The target is a thioredoxin from Cytophagales: MEVKPSFQEIIQSETPVLVDFYADWCGPCQAMTPVITDFSSEMGELVKVIKINVDTNPAVASTFNVRGIPTFIVFKNGEAVSRQSGMMPVAALRSMVEPHLVK

The starting binder is a nanobody of 125 residues: QVQLVESGGGSVQAGGSLRLSCAASGRTSSINNMAWFRQAPGKERENVAVIEWRGGSTYYAESVKGRFTISRDNAKNTVYLQMNSLKPEDTAVYYCAALGTSGVISFDRDEYDYWGQGTQVTVSS

Predicted complex (target, then binder):
């Protein structure tokens, strides 16, 4: 039986949630690891950062129509408010979340 | 370097309770989120629960939700897993794990940097 938290509960957060959809076989996803680390450190408590493996969480990936990886989706109050696929620098991740930060 | 040591495992009848502890030592300032995983014979290691360093938010596998509680004592650098209403299906080696990457939440074992040696939990019917 699959053992994973309810994704729907996680994305209800008022704090923006950046979701990194990835797979272990995905080279560009692996290259994003240091970028995600730097981004998470920079944002602190302003953003929750969650990594979702699409191979072990196919239902979540399907629900949000994740076709390519890496894909980054920002959720706030249960809604996807920003979406972008492919490798990107910290500045791009920041731009995705910045309009949605809780002041 | 971080060392994680689990304790509290043992044998118990179905419906019973156990409390696992995971003491962290070494360079504990490099530890962020902590988690419990388990591995039953012949199965892959799976996430049971995660506790965030920031804010203390907790996340649980559906199979243990409502029965298990993860908690943390930051002063002791110790994480606990309170396991209630235990079932034979909960029989496994339980592992404590820690993620050094700042702020990232993950349920995938390959994302965790530090691991304990494991403690056996056996639940008999």
């Amino acid at each position: 039986m699959e053992v994973k938290p309810s994704f729907q509960e996680i994305i209800q957060s008022e704090t923006p949630v950046l979701v990194d959809f990835y797979a272990d076989w995905c080279g560009p996803c692996q290259a994003m690891t240091p970028v995600i680390t730097d981004f998470s450190s920079e944002m602190g408590e302003l953003v929750k950062v969650i990594k979702i493996n699409v191979d072990t969480n196919p239902a979540v990936a399907s629900t949000f129509n994740v076709r390519g990886i890496p894909t980054f989706i920002v959720f706030k109050n249960g809604e996807a408010v920003s979406r972008q696929s492919g490798m990107m620098p910290v500045a791009a991740l920041r731009s995705m979340v910045e309009p949605h930060l809780v002041k | 370097q971080v060392q994680l040591v689990e304790s509290g495992g043992g044998s118990v009848q179905a419906g019973g309770s156990l409390r696992l502890s995971c003491a962290a030592s070494g360079r504990t300032s490099s530890i962020n989120n902590m988690a419990w995983f388990r591995q039953a014979p012949g199965k892959e290691r799976e996430n049971v629960a995660v506790i965030e360093w920031r804010g203390g938010s907790t996340y649980y596998a559906e199979s243990v939700k409502g029965r298990f509680t993860i908690s943390r004592d930051n002063a002791k650098n110790t994480v606990y897993l309170q396991m209630n209403s235990l079932k034979p299906e909960d029989t496994a080696v339980y592992y404590c794990a820690a993620l050094g990457t700042s702020g990232v939440i993950s349920f995938d074992r390959d994302e965790y940097d530090y691991w304990g040696q494991g403690t056996q939990v056996t639940v008999s019917s």

The site centres on the target strand from K48 to N53, flanked by helices carrying I10, T37 and S40. The binder's CDR3 loop pairs with this strand, while CDR2 and framework residues reach target G44, K48 and the N-terminal region. Numbering is sequential along each chain, with no antibody scheme. All structures and binding effects here are computed from models, not measured.

## Positions 101 and 108

Binder T101 rests on target T37, while binder D108 hydrogen-bonds to target Y22 and N53, close to the like-charged D24. Will T to G at position 101 and D to E at position 108 let the binder engage the target more strongly?

Yes, predicted binding is stronger, and this variant becomes the current lead. G101 has no stable contact, while E108 packs against target N53 and hydrogen-bonds to T56 and N57. Binder V104 gains contact with target V49, and binder S102 loses a backbone hydrogen bond with target S40. The longer glutamate probably carries its charge away from target D24, though either mutation could contribute.

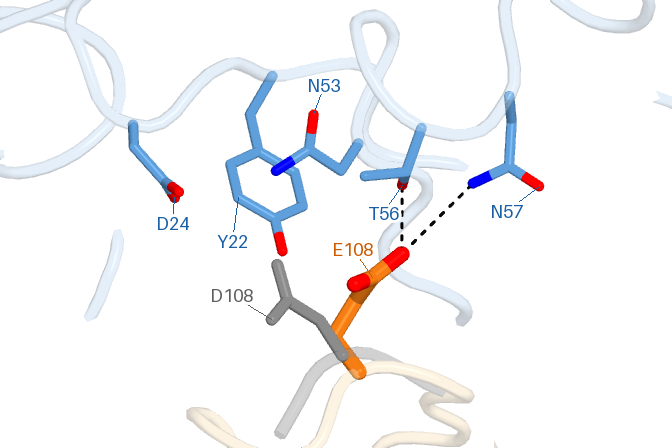
D to E at position 108, with the old side chain gray, the new one orange, and target Y22, D24, N53, T56 and N57 blue. The close-ups each come from a single predicted structure, whose polar contacts are dashed; only those that persist from model to model count as bonds in the text.

## Positions 54 and 108

Binder R54 lies against target E45, and binder E108 meets target N53, T56 and N57. Do R to N at position 54 and E to Y at position 108 strengthen or weaken the complex?

They greatly weaken the modelled complex and are dropped. No reliable binding arrangement emerges. A bulky ring may fit poorly where glutamate reached, or removing a positive charge beside target E45 may be costly.

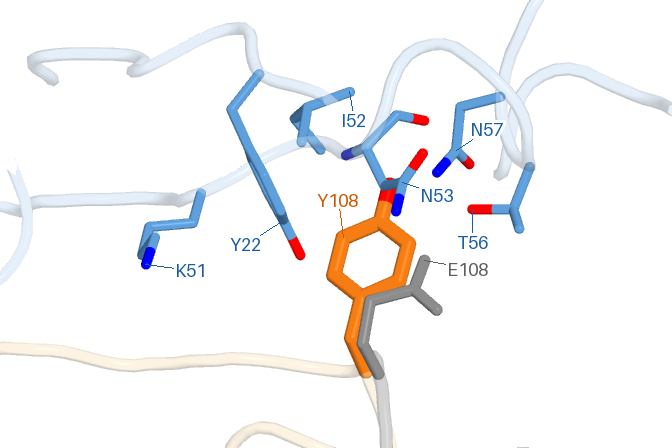
E to Y at position 108, overlaid on the earlier pose, with target Y22, K51, I52, N53, T56 and N57.

## Positions 59 and 105

Binder Y59 touches target I10. Binder I105 touches target K48 and I50 and forms backbone hydrogen bonds with V49 and K51. Are Y to H at position 59 and I to W at position 105 expected to increase affinity?

No, a large decrease is expected, so the current lead stays. The variant cannot be placed with confidence. Tryptophan may be too large for the paired strands, and histidine offers target I10 less hydrophobic surface.

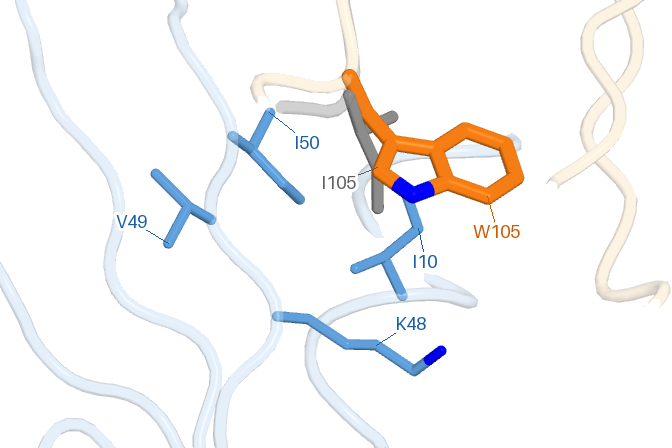
I to W at position 105, overlaid on the earlier pose, with target I10, K48, V49 and I50.

## Positions 55 and 110

Binder G55 only grazes target E45, and binder D110 sits near another acid, target D24. Will G to R at position 55 and D to N at position 110 give stronger engagement?

Yes, stronger binding is predicted, and both are kept. R55 hydrogen-bonds to the backbone of target E45 and leans on K48, while N110 hydrogen-bonds to target D24. Binder S102 regains its bond with target S40 and binder E108 packs against target T56, although binder E52 and R54 lose their contacts with target K48 and E45. Replacing repulsion with a hydrogen bond plausibly helps, as may arginine's reach.

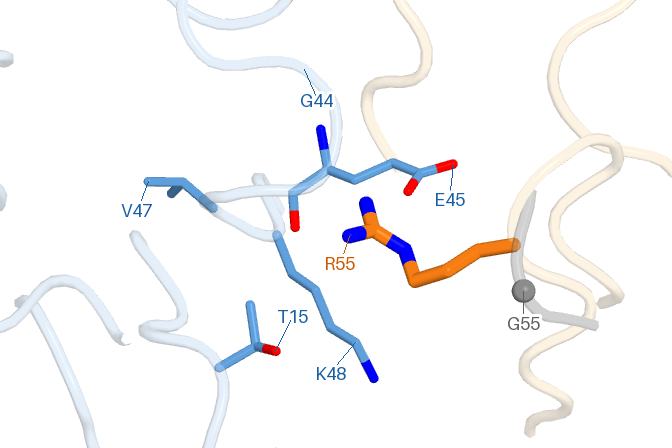
G to R at position 55, with target T15, G44, E45, V47 and K48.

## Positions 59 and 104

Binder Y59 covers target P5 and I10, and binder V104 sits against target V49 and K51. Do Y to M at position 59 and V to M at position 104 strengthen or weaken the complex?

They weaken it sharply in the prediction, and neither is kept. The binder's placement is uncertain. Methionine is hydrophobic but flexible, so it may substitute poorly for a flat ring or a compact, strand-favoring valine.

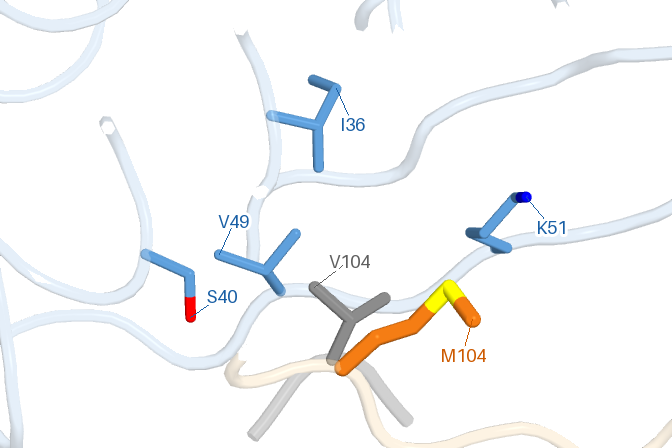
V to M at position 104, overlaid on the earlier pose, with target I36, S40, V49 and K51.

## Position 105

Binder I105 pairs its backbone with target V49 and K51 and rests on I50. Is I to L at position 105 expected to increase affinity?

No, a large decrease is expected, and isoleucine stays. L105 keeps the same partners, and only binder E108's packing against target T56 disappears, so the contacts hardly explain the size of the drop. Isoleucine branches nearer the backbone than leucine, which may better support the strand's shape.

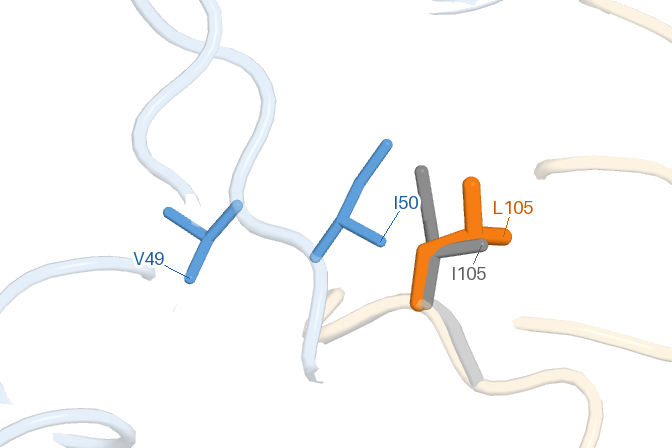
I to L at position 105, with target V49 and I50.

## Positions 55 and 105

Binder R55 contacts target K48 and the backbone of E45, while binder I105 lies along target V49 to K51. Will R to Q at position 55 and I to Y at position 105 let the binder hold on more strongly?

No, modelled binding is much weaker, and the variant is set aside. Its contacts cannot be read reliably. Tyrosine could crowd the strand pairing, and glutamine lacks arginine's charge and length.

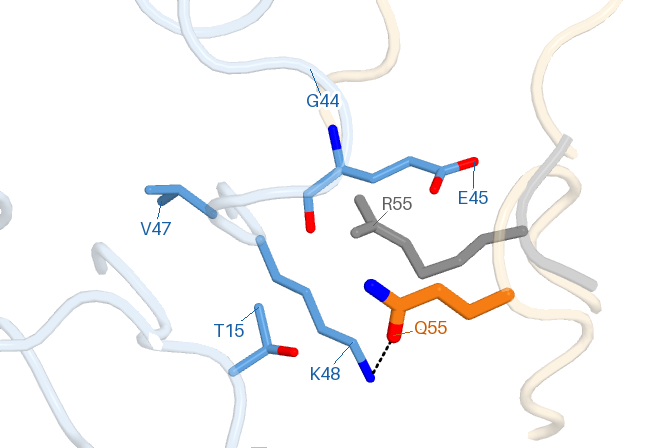
R to Q at position 55, with target T15, G44, E45, V47 and K48.

## Positions 103 and 105

Binder G103 brushes target S40 and V49, and binder I105 rests on target I50 within the strand pairing. Do G to L at position 103 and I to L at position 105 strengthen or weaken the complex?

The computed complex is far weaker, with no dependable arrangement, and the current lead stands. Leucine at 105 is already damaging alone, so this says little about leucine at 103.

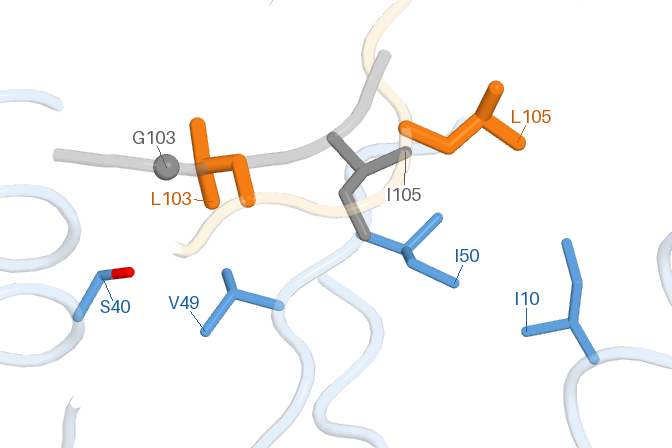
I to L at position 105 and G to L at position 103, with target I10, S40, V49 and I50.

## Positions 59 and 105 again

Binder Y59 contacts target P5 and I10, and binder I105 contacts target V49, I50 and K51. Should Y to H at position 59 and I to A at position 105 raise affinity?

No, a steep fall is expected, and both are discarded. The model finds no convincing placement. Alanine may leave target I50 poorly covered and support the strand less well, though histidine could share the blame.

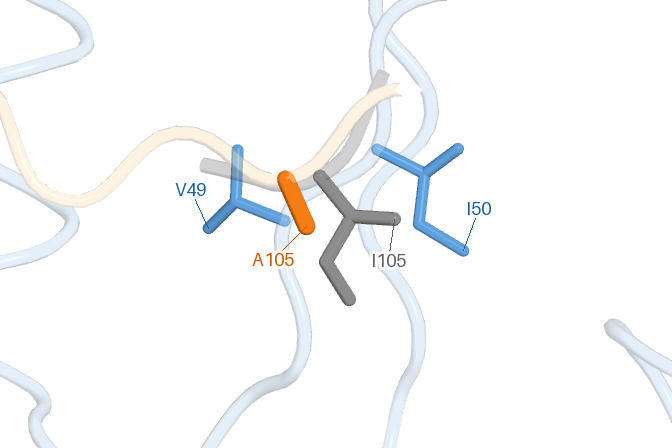
I to A at position 105, overlaid on the earlier pose, with target V49 and I50.

## Positions 102 and 111

Binder S102 touches target T37 and bonds with S40. Binder E111, near target D24, hydrogen-bonds to Y22 and forms a salt bridge with K51. Will S to L at position 102 and E to I at position 111 make engagement stronger?

No, it is predicted to be much weaker, so neither carries forward. How this variant would sit is unclear. Hydrophobic side chains replace two polar ones, and losing the salt bridge is one likely cost.

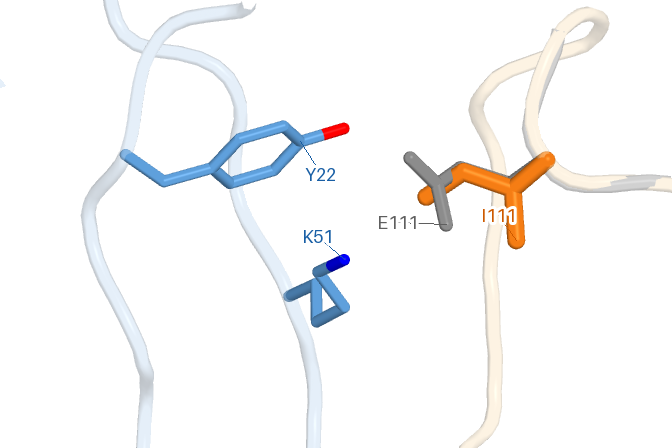
E to I at position 111, overlaid on the earlier pose, with target Y22 and K51.

## Position 103

Binder G103 makes only glancing contact with target S40 and V49. Does G to P at position 103 strengthen or weaken the complex?

It strengthens the modelled complex and joins the current lead. P103 packs against target S40, and binder V104 reaches target I36. Binder S102 trades its backbone bond with target S40 for a hydrogen bond to T37. Proline probably stiffens the loop in a shape that suits this helix.

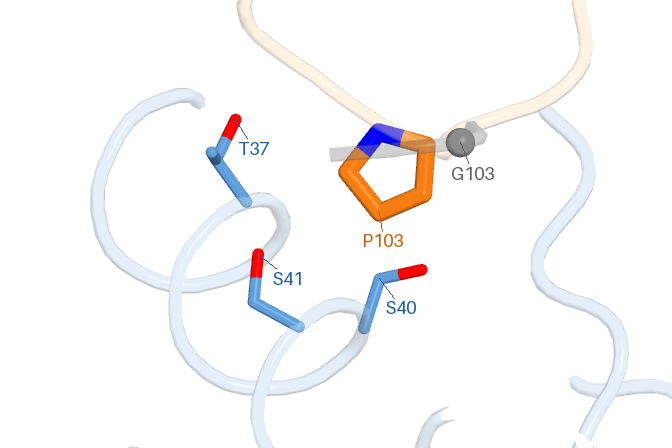
G to P at position 103, with target T37, S40 and S41.

## Position 108

Binder E108 lies against target N53 and T56, hydrogen-bonding to the latter. Is E to D at position 108, which restores the starting residue, expected to increase affinity?

No, a decrease is expected, and glutamate stays. D108 bonds to target Y22 and N53 again but returns close to D24. Binder V104 loses target I36, while binder E111 gains packing against target K51. This isolated mutation supports the idea that glutamate's extra length eases charge repulsion.

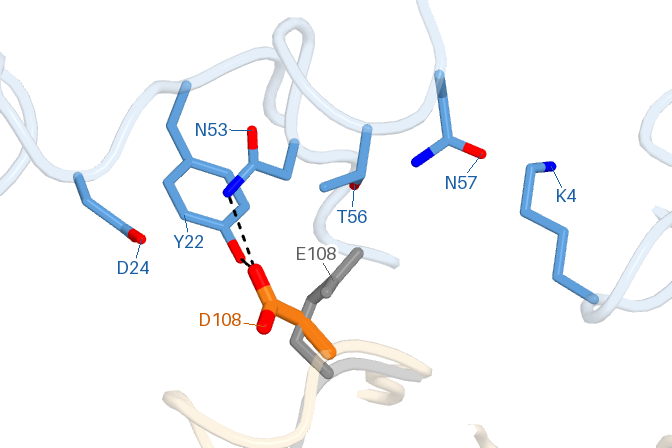
E to D at position 108, with target K4, Y22, D24, N53, T56 and N57.

## Positions 104 and 105

Binder V104 nestles against target I36, V49 and K51, and binder I105 runs alongside target V49 to K51. Will V to S at position 104 and I to Q at position 105 let the binder engage more strongly?

No, far less strongly according to the prediction, and the current lead is unchanged. No trustworthy pose results. Polar side chains probably match this largely hydrophobic patch poorly.

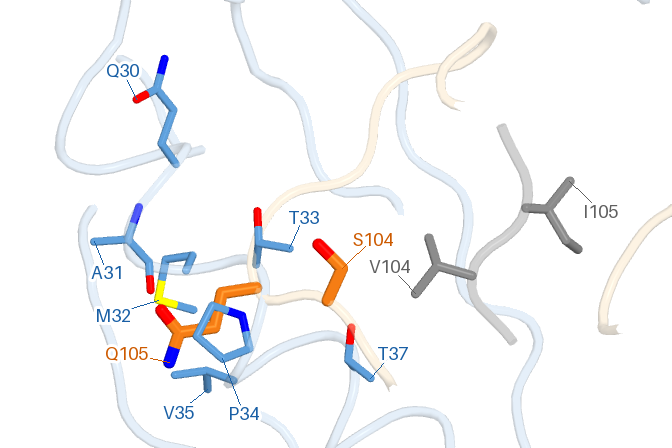
V to S at position 104 and I to Q at position 105, overlaid on the earlier pose, with target Q30 to V35 and T37.

## Positions 54 and 105

Binder R54 now has no persistent contact, while binder I105 still meets target V49, I50 and K51. Do R to G at position 54 and I to M at position 105 strengthen or weaken the complex?

They are predicted to weaken it greatly and are dropped. G54 makes no stable contact, and M105 keeps isoleucine's partners. Binder V104 gains target I50, and binder E108 loses packing against target T56. These shifts explain little, but both new residues could loosen their loops.

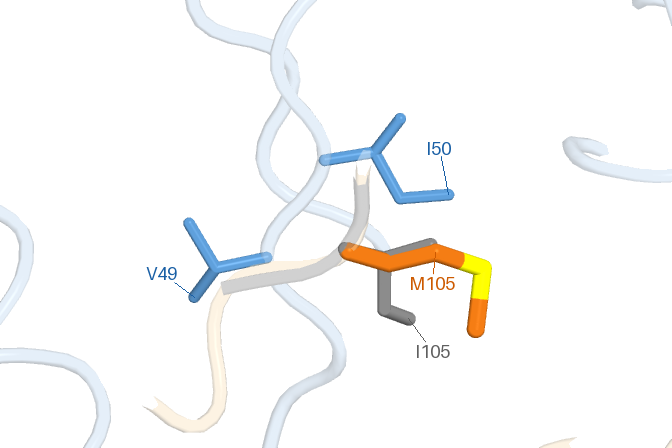
I to M at position 105, with target V49 and I50.

## Positions 32 and 109

Neither binder N32, in CDR1, nor binder R109, in CDR3, consistently touches the target. Are N to D at position 32 and R to P at position 109 expected to increase affinity?

Yes, an increase is expected, and both are kept. Neither new residue makes lasting contact, and binder R55 loses its bond to the backbone of target E45, so contacts do not explain the gain. An indirect effect on loop shape is possible.

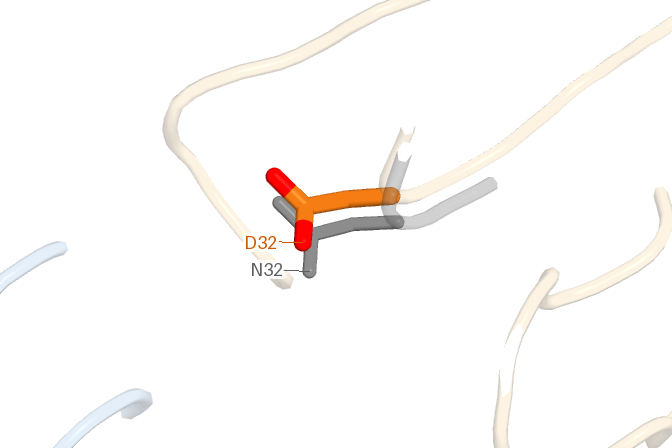
N to D at position 32, with no target residue near enough to draw.

## Positions 57 and 99

Binder S57, in CDR2, skims target K48, and binder L99, in CDR3, has no regular target partner. Will S to G at position 57 and L to K at position 99 let the binder engage more strongly?

Yes, computed binding is stronger, and both carry forward. Neither new residue holds a target contact, but binder Y60 and E62 gain backbone hydrogen bonds with target S6 and K4, respectively. Binder R55 shifts its packing from target K48 to E45. The binder may settle differently against the target's N-terminus, through either mutation or both.

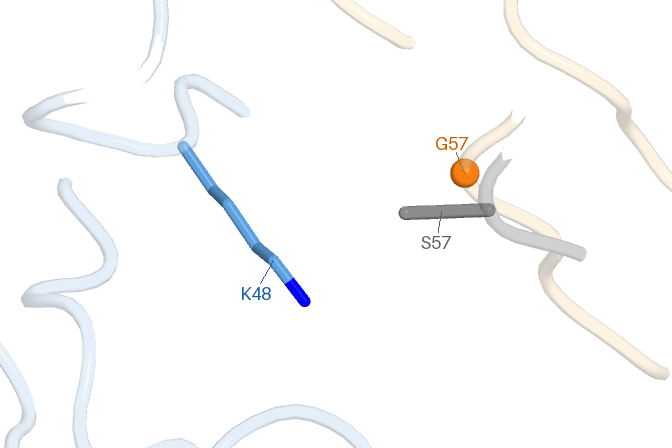
S to G at position 57, with target K48.

## What this target wants

The variant with G57 and K99 is the best overall and is predicted to bind far more strongly than the start. It also carries D32, R55, G101, P103, E108, P109 and N110.

Its sequence is: QVQLVESGGGSVQAGGSLRLSCAASGRTSSIDNMAWFRQAPGKERENVAVIEWRRGGTYYAESVKGRFTISRDNAKNTVYLQMNSLKPEDTAVYYCAAKGGSPVISFEPNEYDYWGQGTQVTVSS

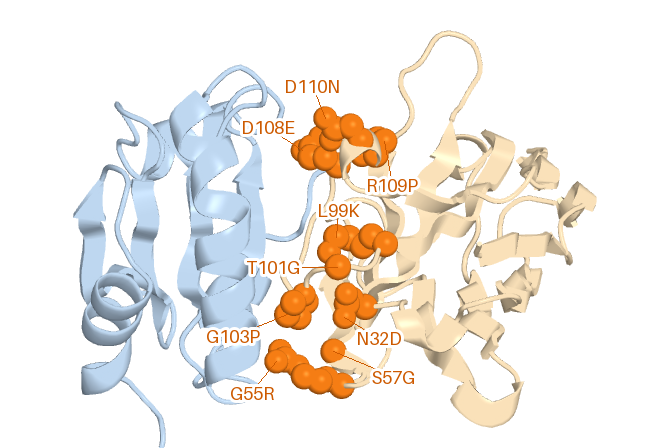
The final complex, with the target pale blue, the binder pale orange and the side chains changed from the start as orange spheres.

The predictions favor a CDR3 that pairs backbone to backbone with target V49 and K51, with isoleucine at binder position 105. Every variant replacing it fares far worse, although only leucine is tested alone. Hydrophobic neighbours surround it: binder V104 meets target I36, V49 and K51, and the unmutated binder F107 covers target P5, I10, I50 and I52. Proline is favored over glycine at binder position 103, against target S40.

Near target D24, the predictions favor glutamate over aspartate at binder position 108. The best design also has a neutral N110 bonding to target D24 and keeps E111's salt bridge with target K51. Outside CDR3, binder R55 meets target G44 and E45, and binder Y59, Y60, E62 and K65 line the target's N-terminal region, though none of these residues is tested alone.

The predictions argue against short acids beside target D24 and against reshaping binder position 105. More tentatively, since the evidence comes from paired mutations, they discourage replacing binder Y59 or V104, or putting aromatic or hydrophobic side chains at the polar binder positions 102, 108 and 111.